# Substitutions in a nanobody against a bacterial 4Fe-4S Mo/W bis-MGD-type domain-containing protein

The target was a bacterial 4Fe-4S Mo/W bis-MGD-type domain-containing protein.

Target sequence: MKERRLTCIGCPMGCQLTVTMEGNEVLSVEGNTCPRGDIYARKEVTNPTRIVTSTIAITGGDKERISCKTATDVPKEKMFDVMKEINRTVVMAPKKRGDILIENAAGTGVSVIATRDIVIRDIEKRA

Starting nanobody, numbered sequentially along the chain: QVQLQESGGGLVQAGGSLRLSCAASGNKSDLKVMGWYRQAPGKEREFVAAIQKYGDTFYADSVKGRFTISRDNAKNTVYLQMNSLKPEDTAVYYCAHDNGRMWGQGTQVTVSS

Computed backbone of the complex, before any changes:
């Protein structure tokens, strides 16, 4: 039997949760004051997922970086691999909110999408 | 610094083909994105196509199915194969890379009807 201690993020109270496990099976959840804490705790210890939000470098645009997020949750253990791919990626303007910036980020099957518009910069040709 | 040299422009009949190339030279060998913009007289510069280092490609709607972008990473060279050319494709074509502040001199493509 193992215990995992968590702070609930699904409840405004921020309850301190204790999850009792046998292997990968959840035996009990204690410390929640509402059903959301129980649901959160069981998911978090068995299959944690997260939305990743960040910025990606963009060239040819009126800004240097474009805000982005994963289209859906990705496995928590893949978050750093998703961030590595985001940090190495450069895209070319223009982009619109919702445009796919990275397909299948870090092999998760989830795309990274733009959360704002970036238009082409008015660039003068230089020698 | 990266310096860009476009080539392959010219005059062609509608329905014809041209292949543009752009060689990047200088001390930066790890270009993450390369691509093409174009500008017709009296119009704003518009995006044509881009290719990522790892192969992902992006196209403007107006050229999808007609233009193909490719790159040779060993030569730091990007190519734009332009098929089924239309008079509306007439423009100066500019190569671009990670830093869009420095562009090549451009290559003129003229498509006659």
């Amino acid at each position: 039997m193992k215990e995992r201690r968590l702070t609930c993020i699904g409840c405004p109270m921020g309850c301190q949760l204790t999850v009792t496990m046998e292997g990968n099976e959840v035996l009990s959840v204690e410390g929640n004051t509402c059903p959301r804490g129980d649901i959160y705790a069981r998911k978090e210890v068995t299959n944690p997922t997260r939305i990743v939000t960040s910025t990606i470098a963009i060239t040819g645009g009126d800004k240097e970086r474009i805000s982005c997020k994963t289209a859906t949750d990705v496995p928590k253990e893949k978050m750093f691999d998703v961030m590595k791919e985001i940090n190495r990626t450069v895209v070319m303007a223009p982009k619109k909110r919702g445009d796919i910036l990275i397909e299948n980020a870090a092999g998760t099957g989830v795309s990274v999408i733009a959360t704002r518009d970036i238009v082409i910069r008015d660039i003068e040709k230089r020698a | 610094q990266v310096q860009l040299q476009e080539s392959g422009g010219g005059l062609v009949q509608a329905g014809g083909s041209l292949r543009l190339s752009c060689a990047a030279s200088g001390n930066k060998s790890d270009l993450k994105v390369m691509g093409w913009y174009r500008q017709a007289p009296g119009k704003e510069r518009e995006f044509v196509a881009a290719i990522q280092k790892y192969g992902d490609t992006f196209y403007a709607d107006s050229v999808k199915g007609r233009f193909t972008i490719s790159r040779d990473n060993a030569k730091n060279t990007v190519y734009l194969q332009m098929n089924s050319l239309k008079p509306e494709d007439t423009a100066v074509y500019y190569c671009a890379h990670d830093n869009g502040r420095m562009w090549g001199q451009g290559t003129q493509v003229t498509v006659s009807s």

All structures and binding effects here were computed from modelled interfaces, and none was measured.

## Variant 1: leucine in place of Val33, serine in place of Asp98

The binder's Val33, in CDR1, rested against target Val90 and Met92, while Asp98, in CDR3, hydrogen-bonded through its backbone to target Thr59. Due to these substitutions, the predicted interaction was severely undermined, and the starting design remained the running best. No reliable binding pose emerged, and the two effects could not be separated.

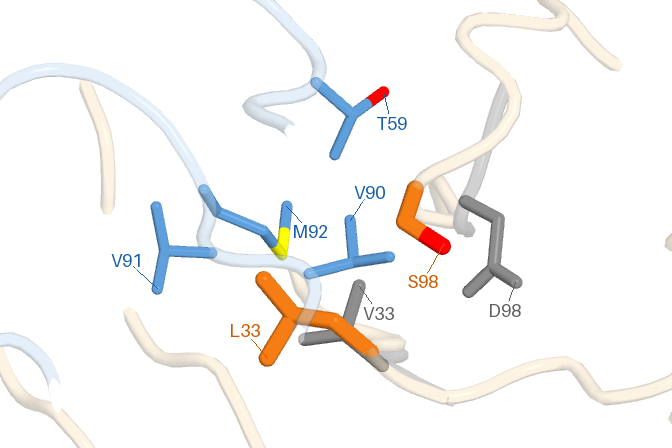
Leucine in place of Val33 and serine in place of Asp98, overlaid on the earlier pose by target Thr59, Val90 and Met92, with old side chains gray, new ones orange and target residues blue. Here and below, any dashes link polar atoms that lie close in one sampled model; the discussion ignores those that don't recur across predictions.

## Variant 2: glutamate in place of Tyr54

Consider glutamate in place of CDR2's Tyr54, which lay against target Arg88. Relative to the running best, predicted affinity was sharply lowered. The variant could not be placed with confidence. Although glutamate can pair with arginine, the broad aromatic surface probably suited this spot better than a negative charge.

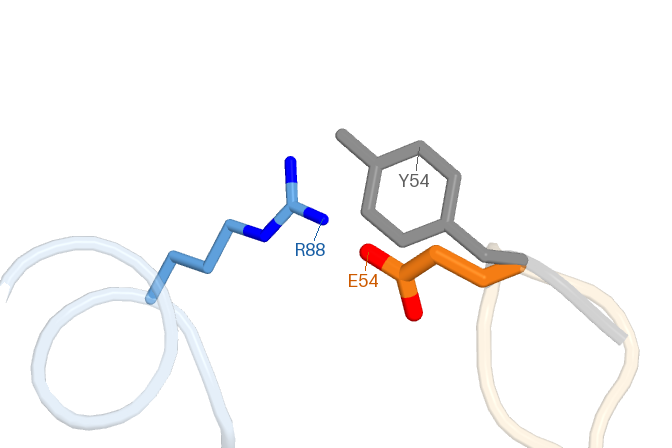
Glutamate in place of Tyr54, overlaid on the earlier pose by target Arg88.

## Variant 3: histidine in place of Lys32, phenylalanine in place of His97

Lys32 in CDR1 touched target Val90, and the backbone of His97 in CDR3 bonded to target Thr59. For this variant, binding was expected to be far weaker than the running best's. Its contacts were uncertain. Either new ring may have fitted poorly, but neither was tested alone.

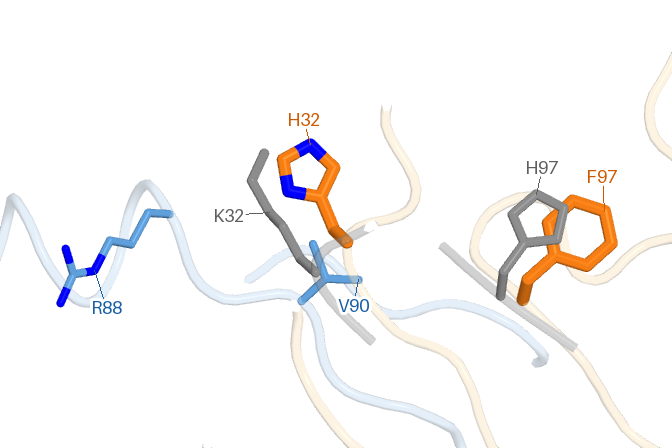
Histidine in place of Lys32 and phenylalanine in place of His97, with target Arg88 and Val90.

## Variant 4: isoleucine in place of Val33

Isoleucine added a single carbon where the binder's Val33 met target Val90 and Met92. The resulting binder was a weaker predicted hit than the running best. It had no dependable pose. Since isoleucine keeps valine's branching and hydrophobicity, the loss suggested that there was little spare room here.

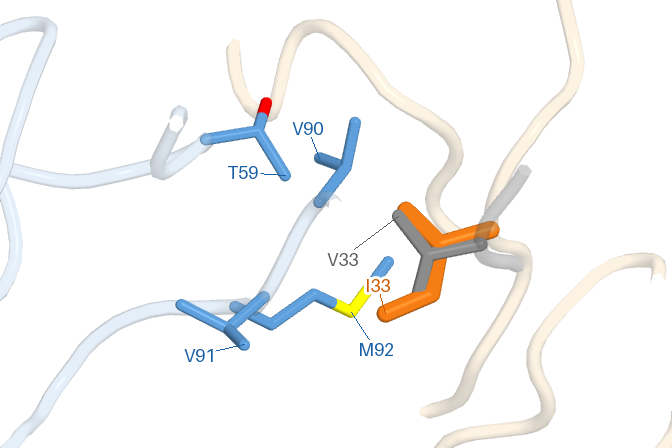
Isoleucine in place of Val33, with target Thr59, Val90 and Met92.

## Variant 5: aspartate in place of Ala50

Ala50 in CDR2 sat against target Met92. In this binder, aspartate reduced predicted binding. The geometry was unresolved, but a carboxylate beside methionine would probably give up water without finding a polar partner in return.

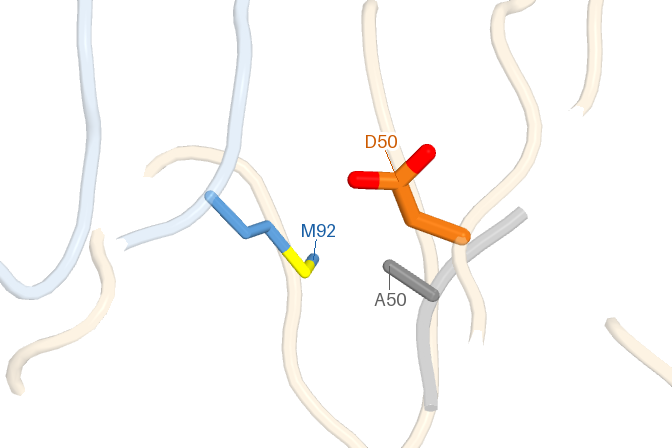
Aspartate in place of Ala50, with target Met92.

## Variant 6: serine in place of Asp56, aspartate in place of Gly100

Asp56 in CDR2 had no consistent target contact, while Gly100 in CDR3 made a backbone hydrogen bond to target Thr59. With both substitutions applied, modelled binding was enhanced, and the pair was carried forward as the running best.

Ser56 also lacked a steady partner, and Asp100 only grazed Thr59, so the contacts did not explain the gain. Replacing a glycine can stiffen a loop, but neither substitution could be credited individually.

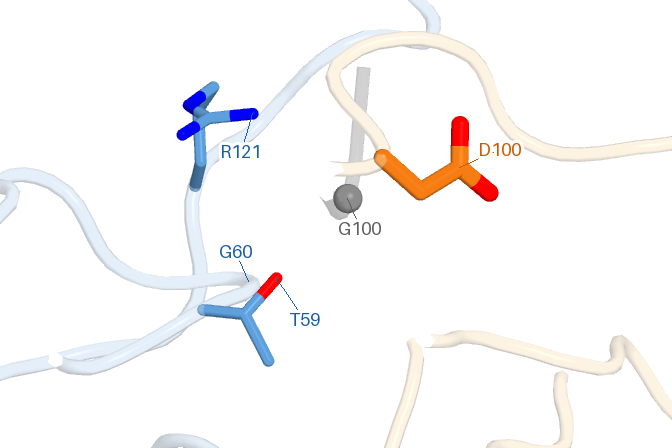
Aspartate in place of Gly100, with target Thr59, Gly60 and Arg121.

## Variant 7: valine in place of Gln52, asparagine in place of Asp98

Gln52 in CDR2 hydrogen-bonded to the backbone of target Val90, and the binder's Asp98 used its own backbone to bond to target Thr59. Due to this pair, the computed interaction was badly undermined. No trustworthy pose was found. Valine's side chain cannot form hydrogen bonds, which made it a plausible but unproven culprit.

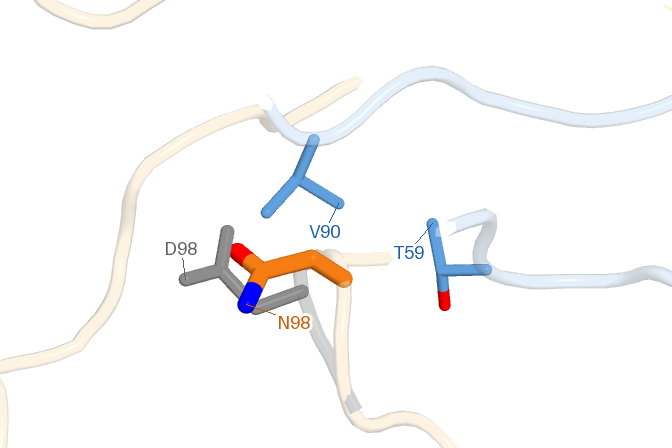
Asparagine in place of Asp98, overlaid on the earlier pose by target Thr59 and Val90.

## Variant 8: leucine in place of Lys32

Consider leucine in place of the binder's Lys32, which at this stage touched both Arg88 and Val90 of the target. Predicted affinity was lowered relative to the running best. Leucine kept the Val90 contact but lost Arg88, suggesting that lysine's longer, flexible chain fitted this surface better than a branched hydrophobic one.

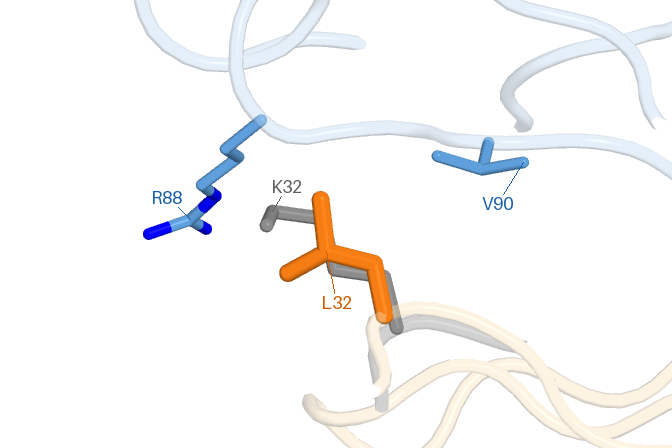
Leucine in place of Lys32, with target Arg88 and Val90.

## Variant 9: tyrosines in place of Gly35 and His97

Gly35 in CDR1 just brushed target Met92, while the binder's His97 backbone bonded to target Thr59. For the double-tyrosine variant, expected binding was much weaker than the running best's. The complex was too uncertain to read contacts from. A large ring where glycine had no side chain could have caused crowding, though Tyr97 may also have contributed.

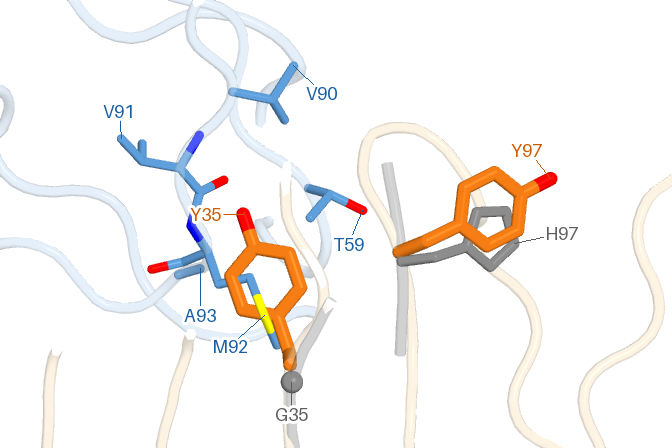
Tyrosines in place of Gly35 and His97, overlaid on the earlier pose by target Thr59 and Val90 through Ala93.

## Variant 10: aspartate in place of Phe58

Phe58 in CDR2 made only glancing contact with target Lys95, Ile100 and Leu101. The binder with aspartate here was a stronger predicted hit, and it became the running best.

Asp58 formed a salt bridge with Lys95, so the likely benefit was trading an underused ring for a charge pair. Elsewhere, binder Gln52 gained contact with target Thr89, binder Tyr54 hydrogen-bonded to that same threonine, and the binder's Asp100 backbone bonded to target Arg121. Framework Phe47 lost its contact with target Pro94.

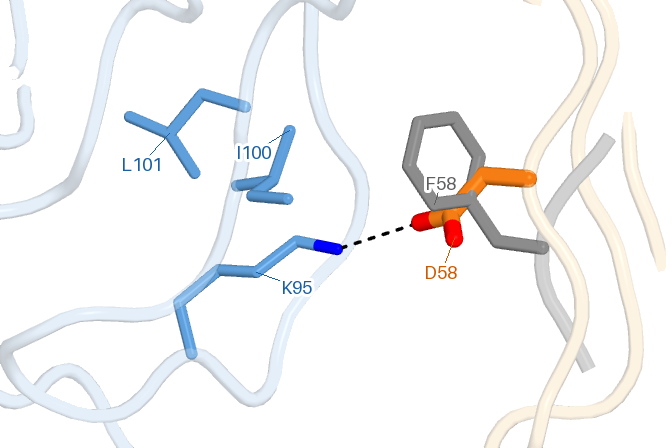
Aspartate in place of Phe58, with target Lys95, Ile100 and Leu101.

## Variant 11: threonine in place of Asp100

The binder's Asp100 now had a backbone hydrogen bond to target Arg121. In this binder, threonine reduced modelled binding. Its backbone bonded to target Thr59 instead, and that exchange of partners did not by itself explain the decline.

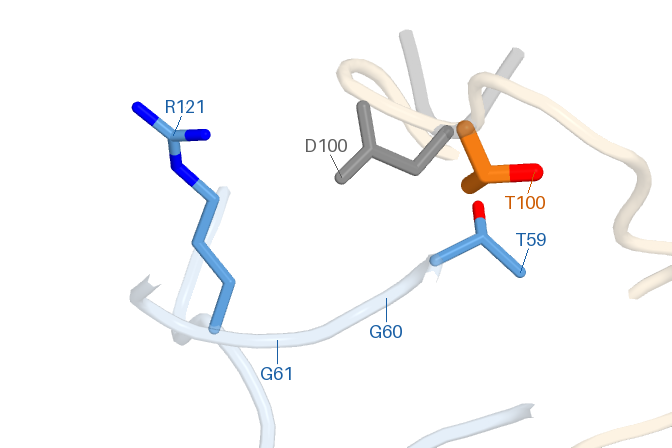
Threonine in place of Asp100, with target Thr59, Gly60, Gly61 and Arg121.

## Variant 12: tryptophan in place of Asp58, phenylalanine in place of Ala96

Binder Asp58 held the salt bridge to target Lys95, and Ala96 in CDR3 lightly touched target Met92. With both substitutions applied, predicted binding was greatly reduced. No convincing pose resulted. Tryptophan could not keep the charge pair, and phenylalanine may have crowded Met92, so either could have been responsible.

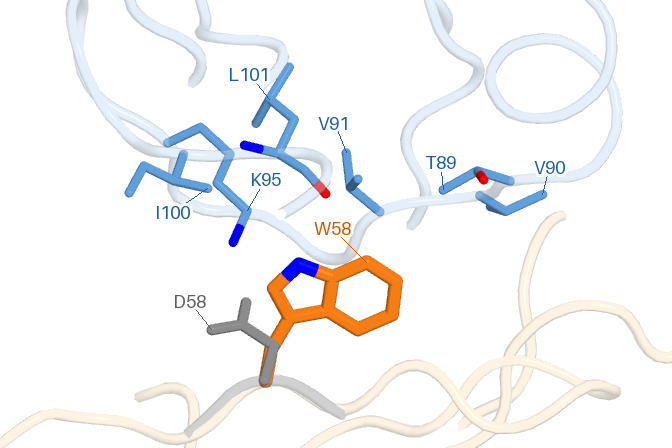
Tryptophan in place of Asp58, overlaid on the earlier pose by target residues including Lys95, Ile100 and Leu101.

## Variant 13: leucine in place of Val33, threonine in place of Gln52

Binder Val33 contacted target Val90 and Met92, while binder Gln52 lay against target Thr89 and bonded to the Val90 backbone. Due to these substitutions, the modelled interaction was heavily undermined. The new contacts could not be established. Leucine may have been too bulky, threonine too short to reach the backbone, or both.

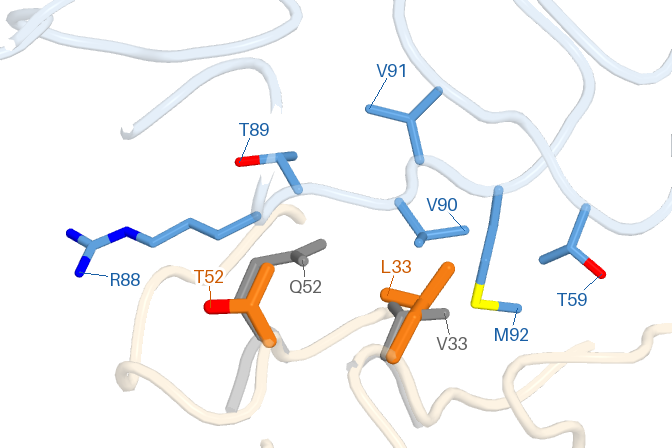
Leucine in place of Val33 and threonine in place of Gln52, overlaid on the earlier pose by target Thr59 and Arg88 through Met92.

## Variant 14: tryptophan in place of Lys32, arginine in place of Gln52

Consider larger residues at binder Lys32, which touched target Val90, and binder Gln52, which engaged target Thr89 and the Val90 backbone. Computed affinity fell far below the running best's. The binder's placement was unreliable. Extra bulk around Val90 was a reasonable suspect, as was losing glutamine's hydrogen bond.

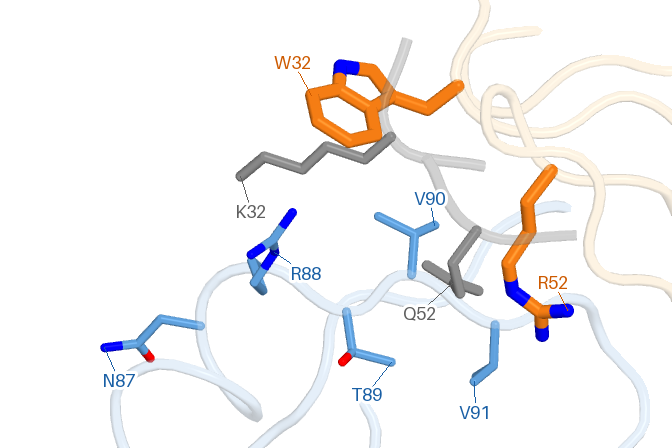
Tryptophan in place of Lys32 and arginine in place of Gln52, with target Asn87 through Val91.

## Variant 15: tyrosine in place of Val33

This substitution put an aromatic ring where binder Val33 met target Val90 and Met92. For the tyrosine variant, binding was expected to be far weaker than the running best's. It gave no credible pose. The penalty exceeded isoleucine's, consistent with a tight size limit at this position.

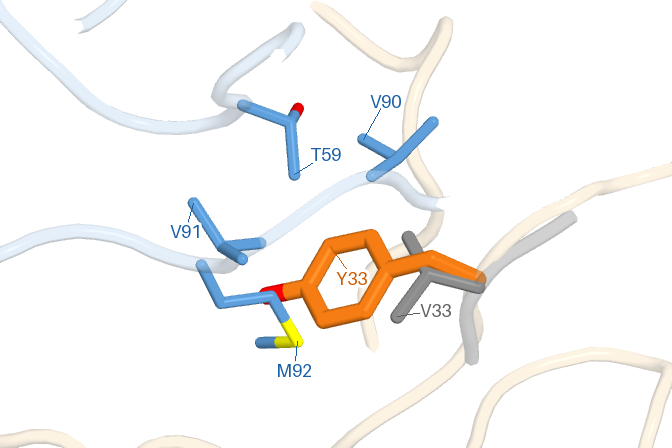
Tyrosine in place of Val33, overlaid on the earlier pose by target Thr59, Val90 and Met92.

## Variant 16: serine in place of Asp30

Asp30 in CDR1 had no lasting contact with the target. The binder with serine here was predicted to be a comparable hit to the running best, which was kept. Ser30 found no steady partner either. The backbone bond from binder Asp100 to target Arg121 disappeared, suggesting that it was dispensable.

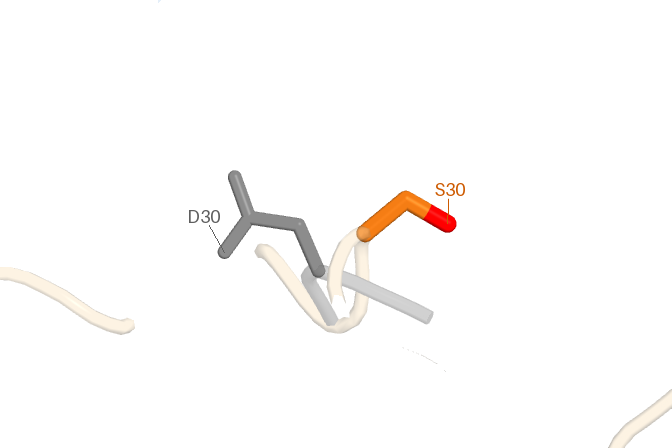
Serine in place of Asp30, with no target residue near enough to draw.

## Variant 17: serine in place of Asp98, leucine in place of Asp100

These CDR3 aspartates bonded through their backbones to target Thr59 and Arg121, respectively. In this binder, replacing both did not appreciably alter predicted binding, and the pair was not carried forward.

Ser98 kept the Thr59 bond, which needed no particular side-chain atoms. Leu100 gave up the Arg121 bond and settled against target Ile123, while binder Ala96 and Met102 gained packing with target Met92 and Arg126, respectively. These contacts may have offset any loss. Serine's acceptance here also pointed to Leu33 as the likelier problem in variant 1.

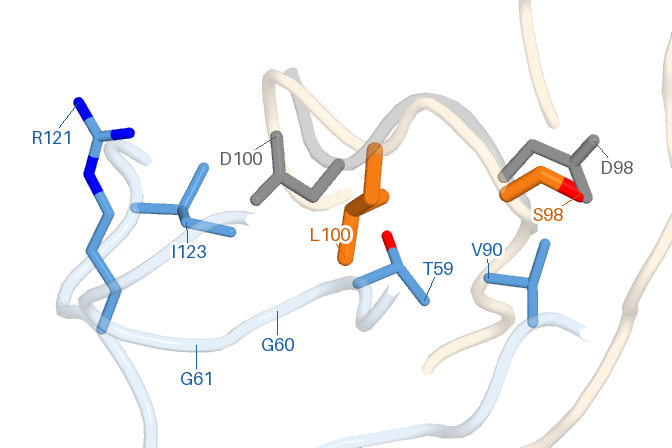
Serine in place of Asp98 and leucine in place of Asp100, with target residues including Thr59, Arg121 and Ile123.

## Variant 18: valine in place of Ala50

The methyl group of binder Ala50 rested on target Met92. With valine substituted, binding was predicted to be greatly reduced.

Val50 still touched Met92, but binder Val33 lost that contact, and binder Gln52 lost both target Thr89 and its bond to the Val90 backbone. New contacts from framework Arg45 to target Ile120 and Ile123, and from binder Met102 to target Arg126, apparently did not compensate. The added bulk probably shifted the binder on the target.

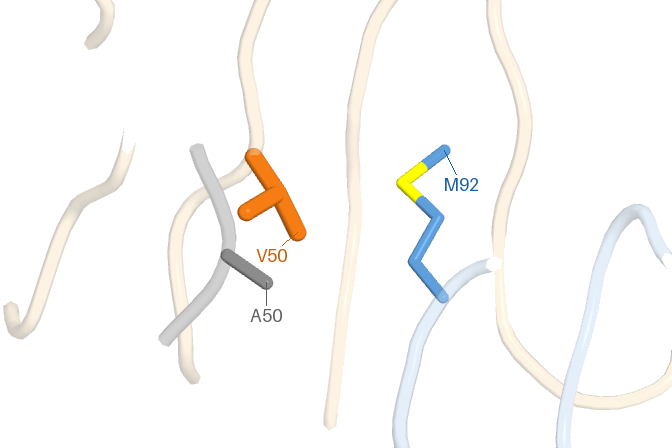
Valine in place of Ala50, with target Met92.

## The final design and what the predictions favored

The best design overall was variant 10, carrying serine in place of Asp56, aspartate in place of Phe58 and aspartate in place of Gly100. Its predicted binding was far better than the starting design's, although confidence in the modelled interface was only moderate.

Final sequence: QVQLQESGGGLVQAGGSLRLSCAASGNKSDLKVMGWYRQAPGKEREFVAAIQKYGSTDYADSVKGRFTISRDNAKNTVYLQMNSLKPEDTAVYYCAHDNDRMWGQGTQVTVSS

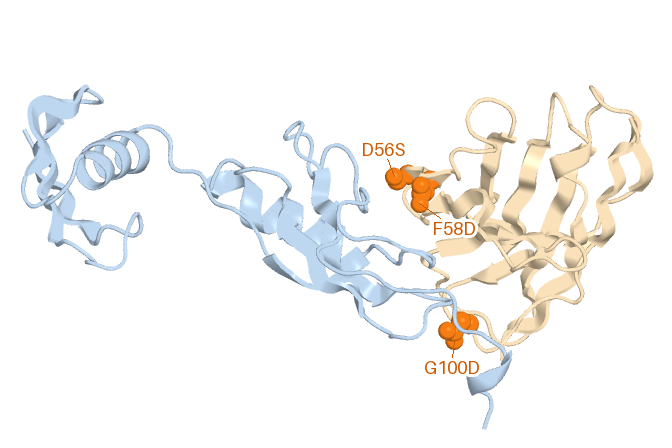
The whole final complex, with the target pale blue, the binder pale orange and side chains that differ from the start as orange spheres.

The predictions favored a close fit around target Val90 and Met92, built on small hydrophobic binder residues: valine at 33 and alanine at 50. Framework Tyr37 and Phe47 also lay against Met92, and Tyr37 bonded to the backbone of target Ala93, though neither was varied.

Around that core, they favored binder Lys32 beside target Val90, Gln52 bonding to the Val90 backbone, and Tyr54 against target Arg88 and Thr89. The case for Gln52 rested on its contacts and on paired substitutions. An acidic side chain at binder position 58, facing target Lys95, was the only gain traced to a single substitution.

CDR3 gripped mainly through its backbone, with positions 97 and 98 bonding to target Thr59. At binder position 100, aspartate did better than threonine, while leucine was tolerated alongside Ser98.

The predictions argued against enlarging binder positions 33 or 50, even modestly, and against leucine at 32 or glutamate at 54. Large aromatic residues at 35, 96 and 97 also looked risky, although each was tried only as part of a pair.